# Editing a minibinder against a (2Fe-2S) ferredoxin domain-containing protein

Target, a Sphingomonadaceae protein or possibly one domain of it: MKTHVRSDWRGAILVCRKCGKKAGGGFGPKGKTSLAKALRKEMHGGKGRKARLGVVEVGCLGVCPKHAVTVVDASHPGEWLIVPAGTPVEEVAARLDAAAPTAARPGPAAEDGGRQPPA

Starting binder, 81 residues: GPKYEIEIDRDDNGKREVDITSEENADEEEVFRVALEVVERNPDAYVLFELEAPDDEEDSLIYNMPAKEFIKKAKKFLGLN

The target site is rich in positive charge. Binder strands 2 to 4 meet a helical stretch bearing target Arg17, Lys18, Lys21 and Lys22, while an acidic binder loop reaches target Lys32, Thr33, Lys37 and Lys47.

All structures and changes in binding are computed, not measured. Each step edits the baseline, the best binder so far, and is compared with it.

## Strand 2 and the neighbouring sheet

Step 1. Edited by Ile20Val, the binder is predicted to bind about as strongly. Either residue hydrogen-bonds to target Lys21 through its backbone, which may explain why losing a methyl group matters little. The starting design remains the baseline.

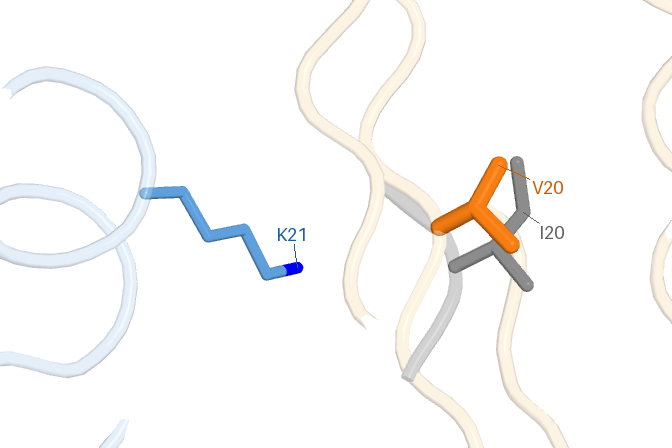
Ile20Val beside target Lys21, with the old side chain gray, the new one orange and the target blue. These views use one predicted model apiece and draw its polar contacts as dashes; only those that persist from model to model count as bonds in the text.

Step 2. Phe49Trp/Glu52Gln/Ile62Leu is expected to come out far behind the baseline. Binder Phe49 only grazes target Lys21, Glu52 forms a salt bridge with target Lys47, and Ile62 rests against target Lys21 and Gly24. The variant cannot be placed reliably, and the effects of bulk, charge and branching cannot be separated.

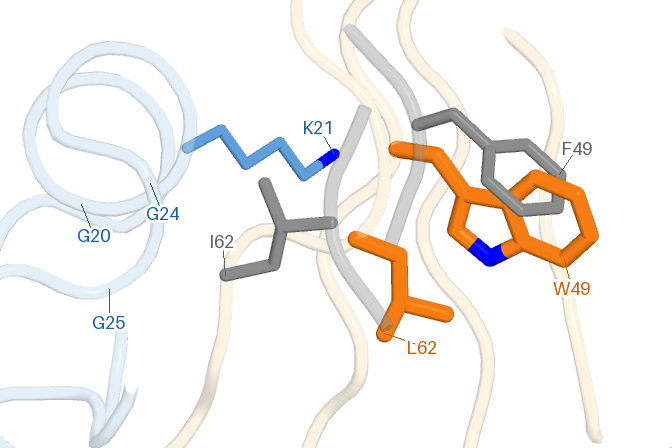
Ile62Leu and Phe49Trp, overlaid on the baseline pose, with target Gly20, Lys21, Gly24 and Gly25.

Step 3. For Asp19Ile/Glu58Asp/Asp59Leu, predicted binding deteriorates. In the baseline, Asp19 pairs with target Lys21, the Glu58 backbone bonds to target Lys37, and Asp59 hydrogen-bonds to target Thr33. Hydrocarbon side chains probably cannot replace the aspartates' polar contacts, although the new geometry is uncertain.

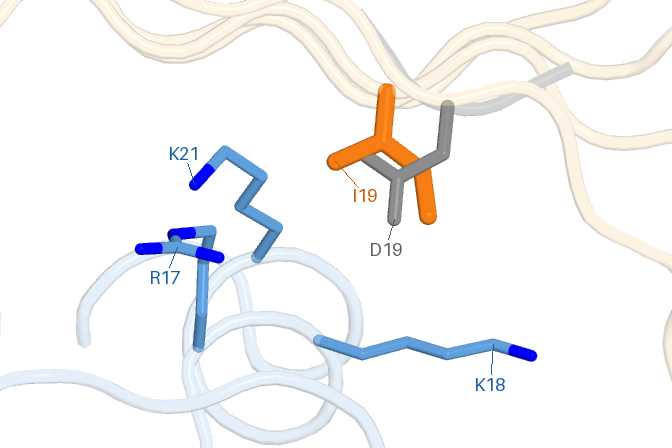
Asp19Ile with target Arg17, Lys18 and Lys21.

## Strand 3 and the acidic loop

Step 4. Glu50Gln/Ala53Asn/Ser60Asp is a predicted improvement and becomes the baseline. Binder Gln50 still lies against target Lys21 but removes a negative charge near target Glu57. Binder positions 53 and 60, which scarcely reached target Lys37, now engage it through a backbone hydrogen bond and a salt bridge, respectively. Both reduced repulsion and added attraction may contribute.

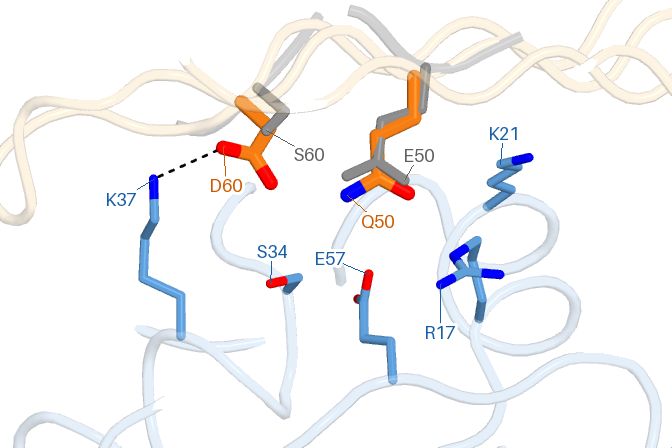
Glu50Gln and Ser60Asp with target Arg17, Lys21, Ser34, Lys37 and Glu57.

Step 5. Following Asp12Tyr/Ile20Val/Gln50Glu, the binder is expected to bind more weakly. Binder Asp12 only brushes target Cys64, and valine at position 20 was neutral earlier. Restored negative charge near target Glu57 is therefore a plausible cause, though no dependable model shows the new contacts.

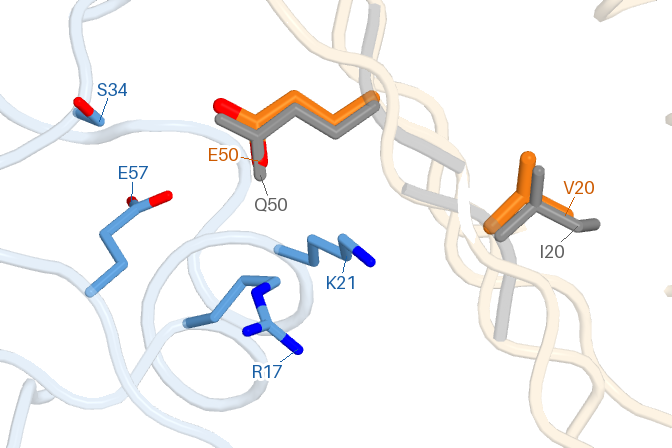
Gln50Glu and Ile20Val with target Arg17, Lys21, Ser34 and Glu57.

Step 6. Asp19Trp/Gln50Glu modifies the binder, and its computed affinity falls sharply. The acid returns to position 50, while a bulky, neutral ring replaces the carboxylate paired with target Lys21. The pose is unresolved, but both edits probably worsen the charge match.

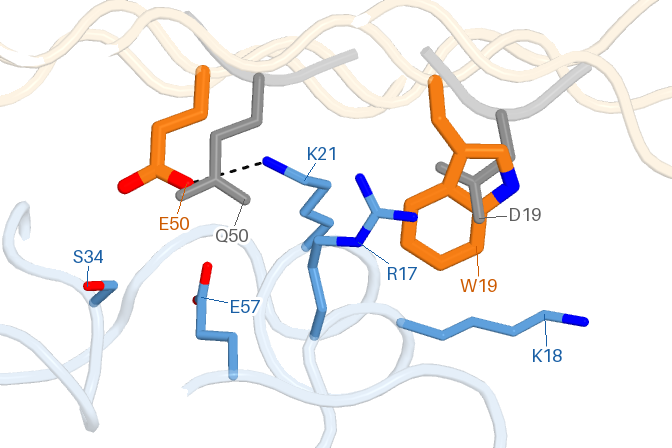
Asp19Trp and Gln50Glu with target Arg17, Lys18, Lys21 and Glu57.

Step 7. With Thr21Ser/Glu52Asp/Asp60Glu, the binder is predicted to bind less strongly. Binder Ser21 keeps the hydrogen bond to target Lys21 but loses threonine's packing against target Arg17. The salt bridge from binder position 52 moves from target Lys47 to Lys37. The longer Glu60 still pairs with target Lys37 and adds contacts along target Lys32 to Ser34. Other contacts rearrange, and binder Glu24 also releases target Lys47, so the losses may outweigh the gains.

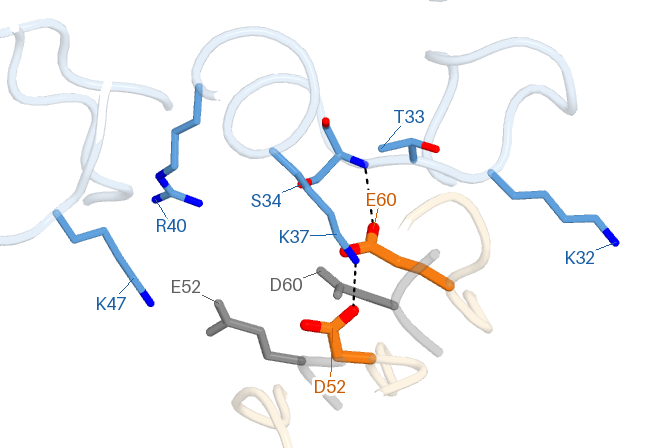
Asp60Glu and Glu52Asp with target Lys32, Thr33, Ser34, Lys37 and Lys47.

## The sheet against the target helix

Step 8. Leu48Glu/Glu57Gln is expected to land far behind the baseline. Binder Leu48 nestles among target Lys18, Lys21 and Lys22, and binder Glu57 pairs with target Lys41. No trustworthy pose emerges. Lysines have long hydrocarbon stems that may suit leucine better than an acid, though losing the loop charge could also matter.

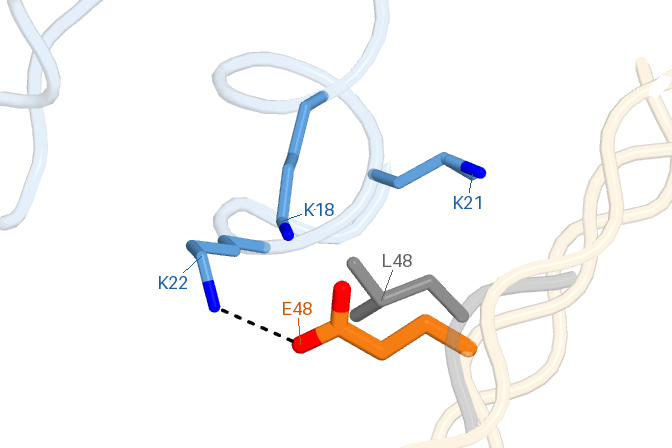
Leu48Glu with target Lys18, Lys21 and Lys22.

Step 9. For Ile20Ala, modelled binding deteriorates. The backbone bond to target Lys21 survives, binder Asp9 gains a salt bridge to target Lys18, and binder Asp59 loses its packing against target Thr33. Alanine may support the strand less well than the β-branched isoleucine or valine.

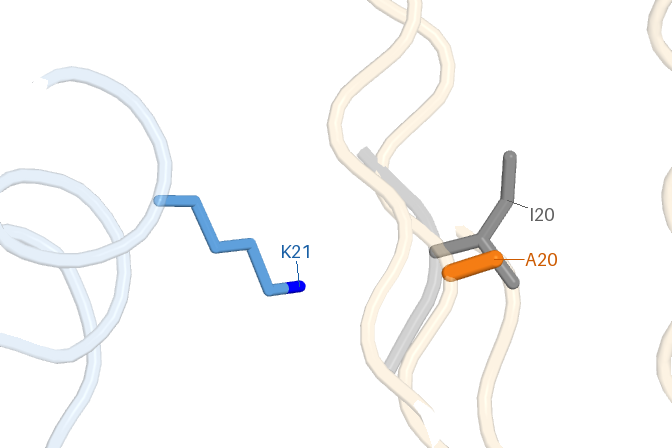
Ile20Ala with target Lys21.

Step 10. Leu48Trp/Glu52Gln/Asn53Glu is a large predicted setback. Tryptophan may crowd the target lysines around binder position 48, and Gln52 cannot keep the salt bridge to target Lys47. With the binder's placement in doubt, the fate of the backbone bond from position 53 to target Lys37 is unknown.

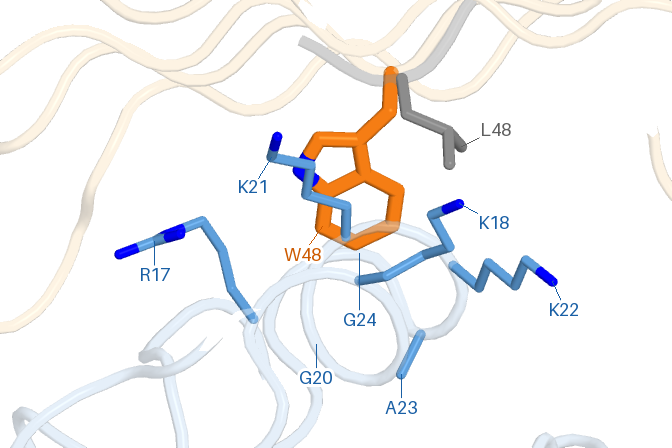
Leu48Trp, overlaid on the baseline pose, with target residues including Lys18, Lys21 and Lys22.

Step 11. Following Asp19Ala/Ile20Leu/Asn64Ile, predicted binding is much weaker. Alanine removes the charge facing target Lys21, and isoleucine lacks the amide with which binder Asn64 bonds to the backbone of target Lys21 and Lys22. Leu20 also gives up β-branching. Any of these could contribute, and the complex is not modelled with confidence.

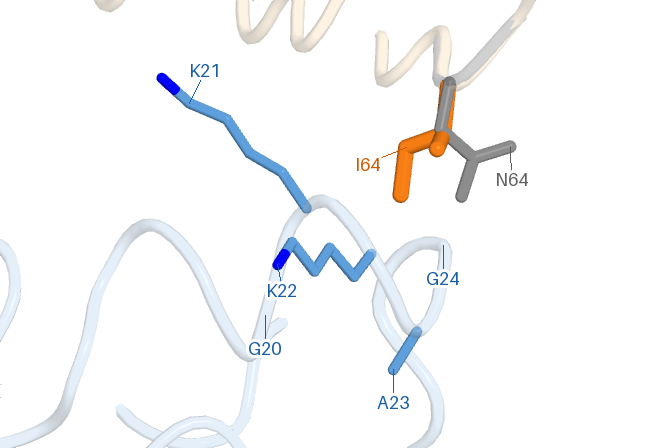
Asn64Ile, overlaid on the baseline pose, with target Gly20 through Gly24.

## The loops and adjoining strands

Step 12. Glu23Tyr modifies the binder, and its predicted affinity rises, making this the baseline. Binder Glu23 has no persistent target contact, and tyrosine only skims target Arg17. Elsewhere, binder Gln50 gains a hydrogen bond to target Glu57 and binder Asp56 a salt bridge to target Arg40, so the benefit may be indirect.

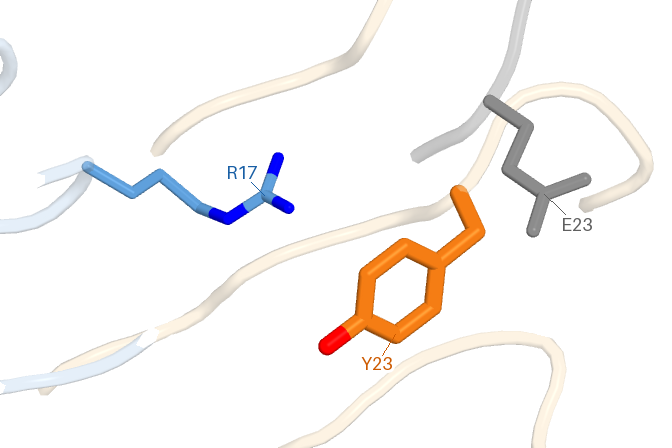
Glu23Tyr with target Arg17.

Step 13. Edited by Glu52Tyr/Glu57Trp, the binder is expected to bind far less strongly. Tyr52 trades a salt bridge with target Lys47 for a hydrogen bond and packing, and sheds a like charge near target Glu57. Binder Trp57 lies against target Lys41, which the glutamate hardly reaches in this baseline. Aromatic packing seems a poor substitute for negative charge beside these lysines.

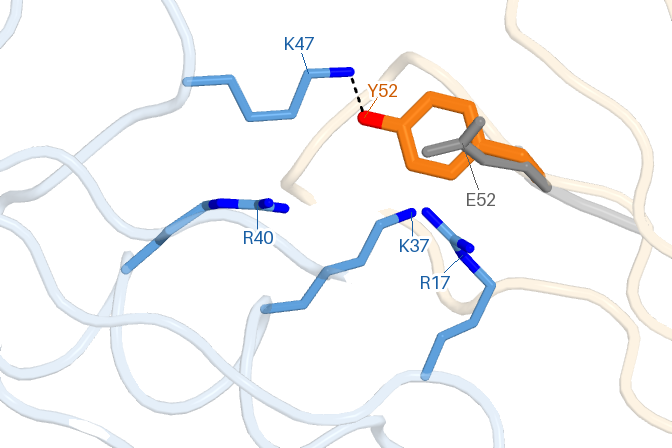
Glu52Tyr with target Arg17, Lys37, Arg40 and Lys47.

Step 14. Gln50Glu/Glu57Asp/Asp59Ser is predicted to trail the baseline by a wide margin. An acid replaces the amide bonded to target Glu57, binder residue 57 shortens near target Lys41, and serine replaces the aspartate bonded to target Thr33. Repulsion and a looser loop are plausible, but the bound arrangement is unclear.

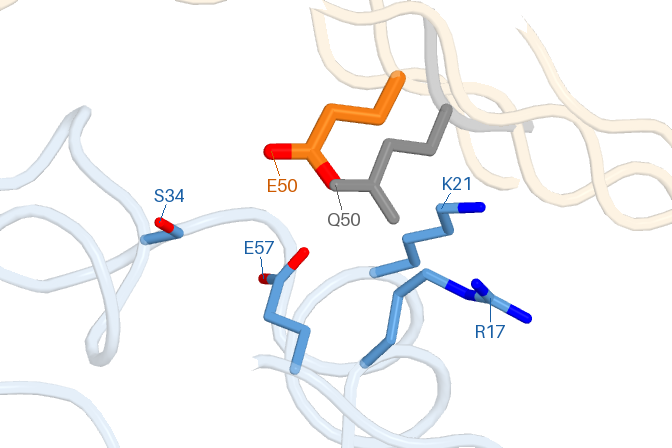
Gln50Glu with target Arg17, Lys21, Ser34 and Glu57.

Step 15. For Ile20Val/Ser22Gly, computed binding improves, and both edits carry forward. Binder Val20 keeps the backbone bond to target Lys21, while binder position 22 makes no lasting contact before or after. Salt bridges from binder Glu52 to target Lys47 and binder Asp56 to target Arg40 disappear. The contacts do not explain the gain.

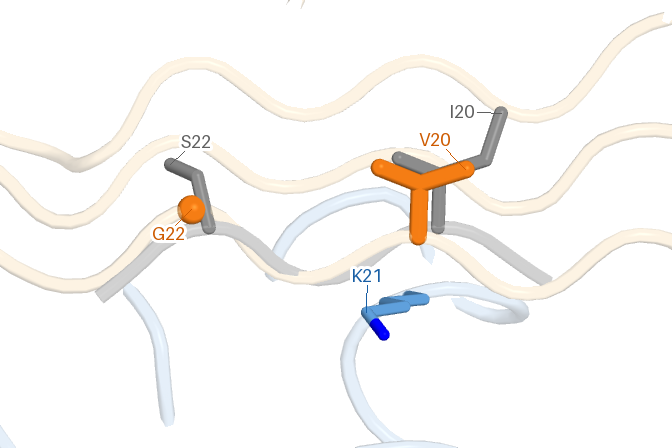
Ile20Val and Ser22Gly with target Lys21.

## Around target Lys21, Glu57 and Thr33

Step 16. Asp19Gln/Gln50Asp/Ile62Gln is a major setback for predicted binding. All three original residues touch target Lys21. The edits remove its charge partner, put an acid near target Glu57 and make a hydrophobic contact polar. Each may hurt, although the variant has no reliable pose to inspect.

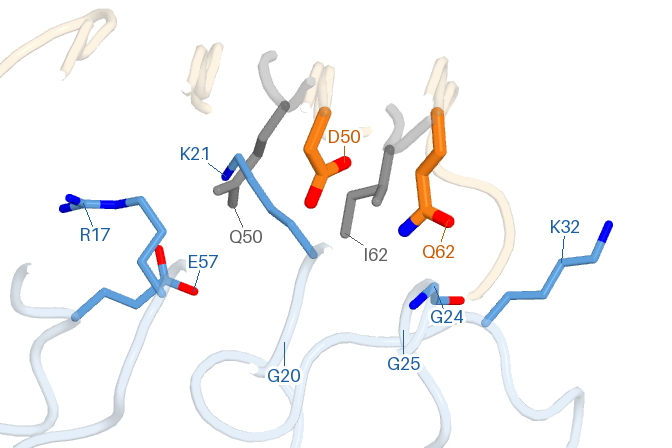
Ile62Gln and Gln50Asp with target Arg17, Lys21, Gly24 and Glu57.

Step 17. Following Gln50Glu alone, the binder is predicted to bind more weakly. Packing against target Lys21 persists, but that against target Arg17 is lost, and the hydrogen bond to target Glu57 gives way to neighbouring like charges. This isolates position 50 and suggests that a neutral amide suits it because it can donate a hydrogen bond without repulsion.

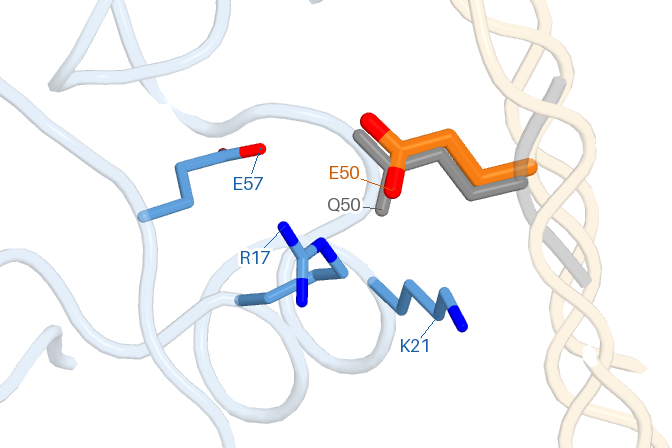
Gln50Glu with target Arg17, Lys21 and Glu57.

Step 18. Val39Ala/Gln50Ser/Asp60Ser modifies the binder, and its modelled affinity falls steeply. Binder Ser50 no longer reaches target Arg17 or Glu57, and Ser60 loses the salt bridge to target Lys37. Position 39, in the binder's helix, has no steady target contact either way. The pose shifts, giving up backbone bonds to target Lys37, and new salt bridges from binder Glu5 and Glu7 to target Arg17 apparently fail to compensate.

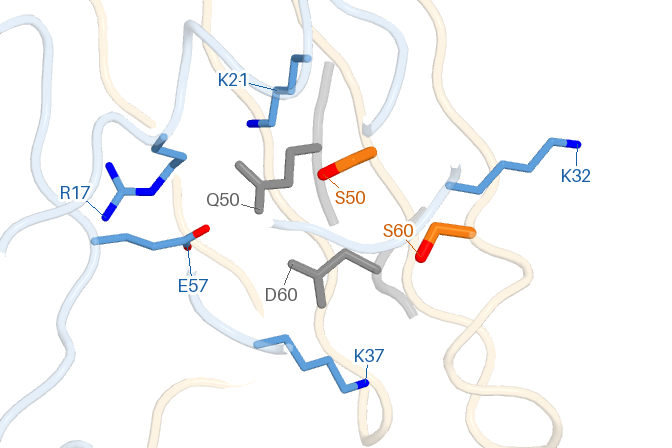
Gln50Ser and Asp60Ser with target Arg17, Lys21, Lys32, Lys37 and Glu57.

Step 19. With Asp59Glu, the binder is expected to bind less strongly. Both acids rest against target Lys32 and Thr33 and hydrogen-bond to the latter. The contacts offer no explanation, though the longer side chain may fit the loop less well.

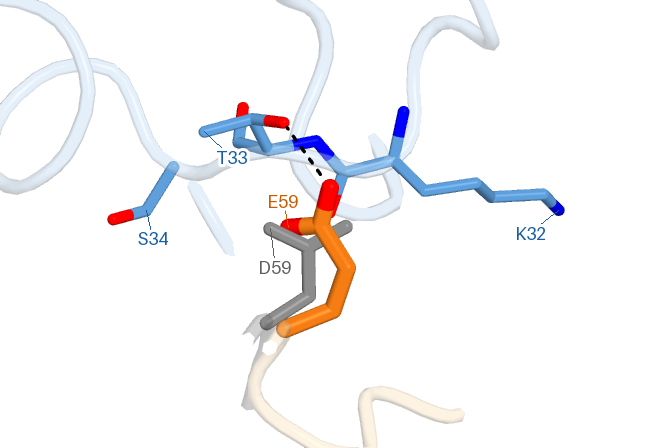
Asp59Glu with target Lys32, Thr33 and Ser34.

## The whole interface

The best design comes from step 15 and carries Ile20Val/Ser22Gly/Glu23Tyr/Glu50Gln/Ala53Asn/Ser60Asp. It is predicted to bind far better than the start, with a confidently modelled interface.

Final binder: GPKYEIEIDRDDNGKREVDVTGYENADEEEVFRVALEVVERNPDAYVLFQLENPDDEEDDLIYNMPAKEFIKKAKKFLGLN

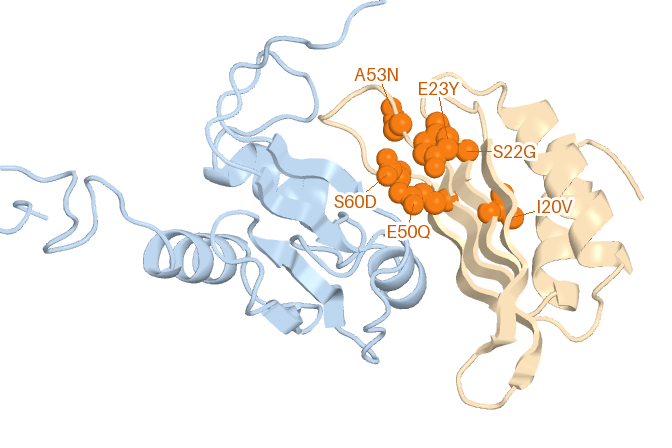
The final complex, with the target pale blue, the binder pale orange and side chains that differ from the start as orange spheres.

Against the target helix, the predictions favor a sheet combining charge with aliphatic packing. Binder Glu17 and Asp19 pair with target Lys18 and Lys21, binder Leu48 and Ile62 supply hydrophobic surface, and binder Thr21 and Asn64 add hydrogen bonds. Binder position 20 does better with isoleucine than alanine and also accepts valine. Tyr23, and Gly22 together with Val20, are favored despite little direct contact from the tyrosine or glycine.

The predictions also favor acidic binder loops, with Asp59 at target Thr33, Asp60 at target Lys37, Glu57 at target Lys41 and Glu24 at target Lys47. The backbone at binder positions 53, 55 and 58 further holds target Lys37. Negative charge does not suit every position, however: binder residue 50 faces the target's own Glu57 and does best as glutamine.

Single edits argue against Glu50, Ala20 and Glu59 in the binder. Combined edits argue, less specifically, against removing the charge at position 19 or 60, placing an acid or a large ring at 48, and exchanging the acids at 52 and 57 for aromatics.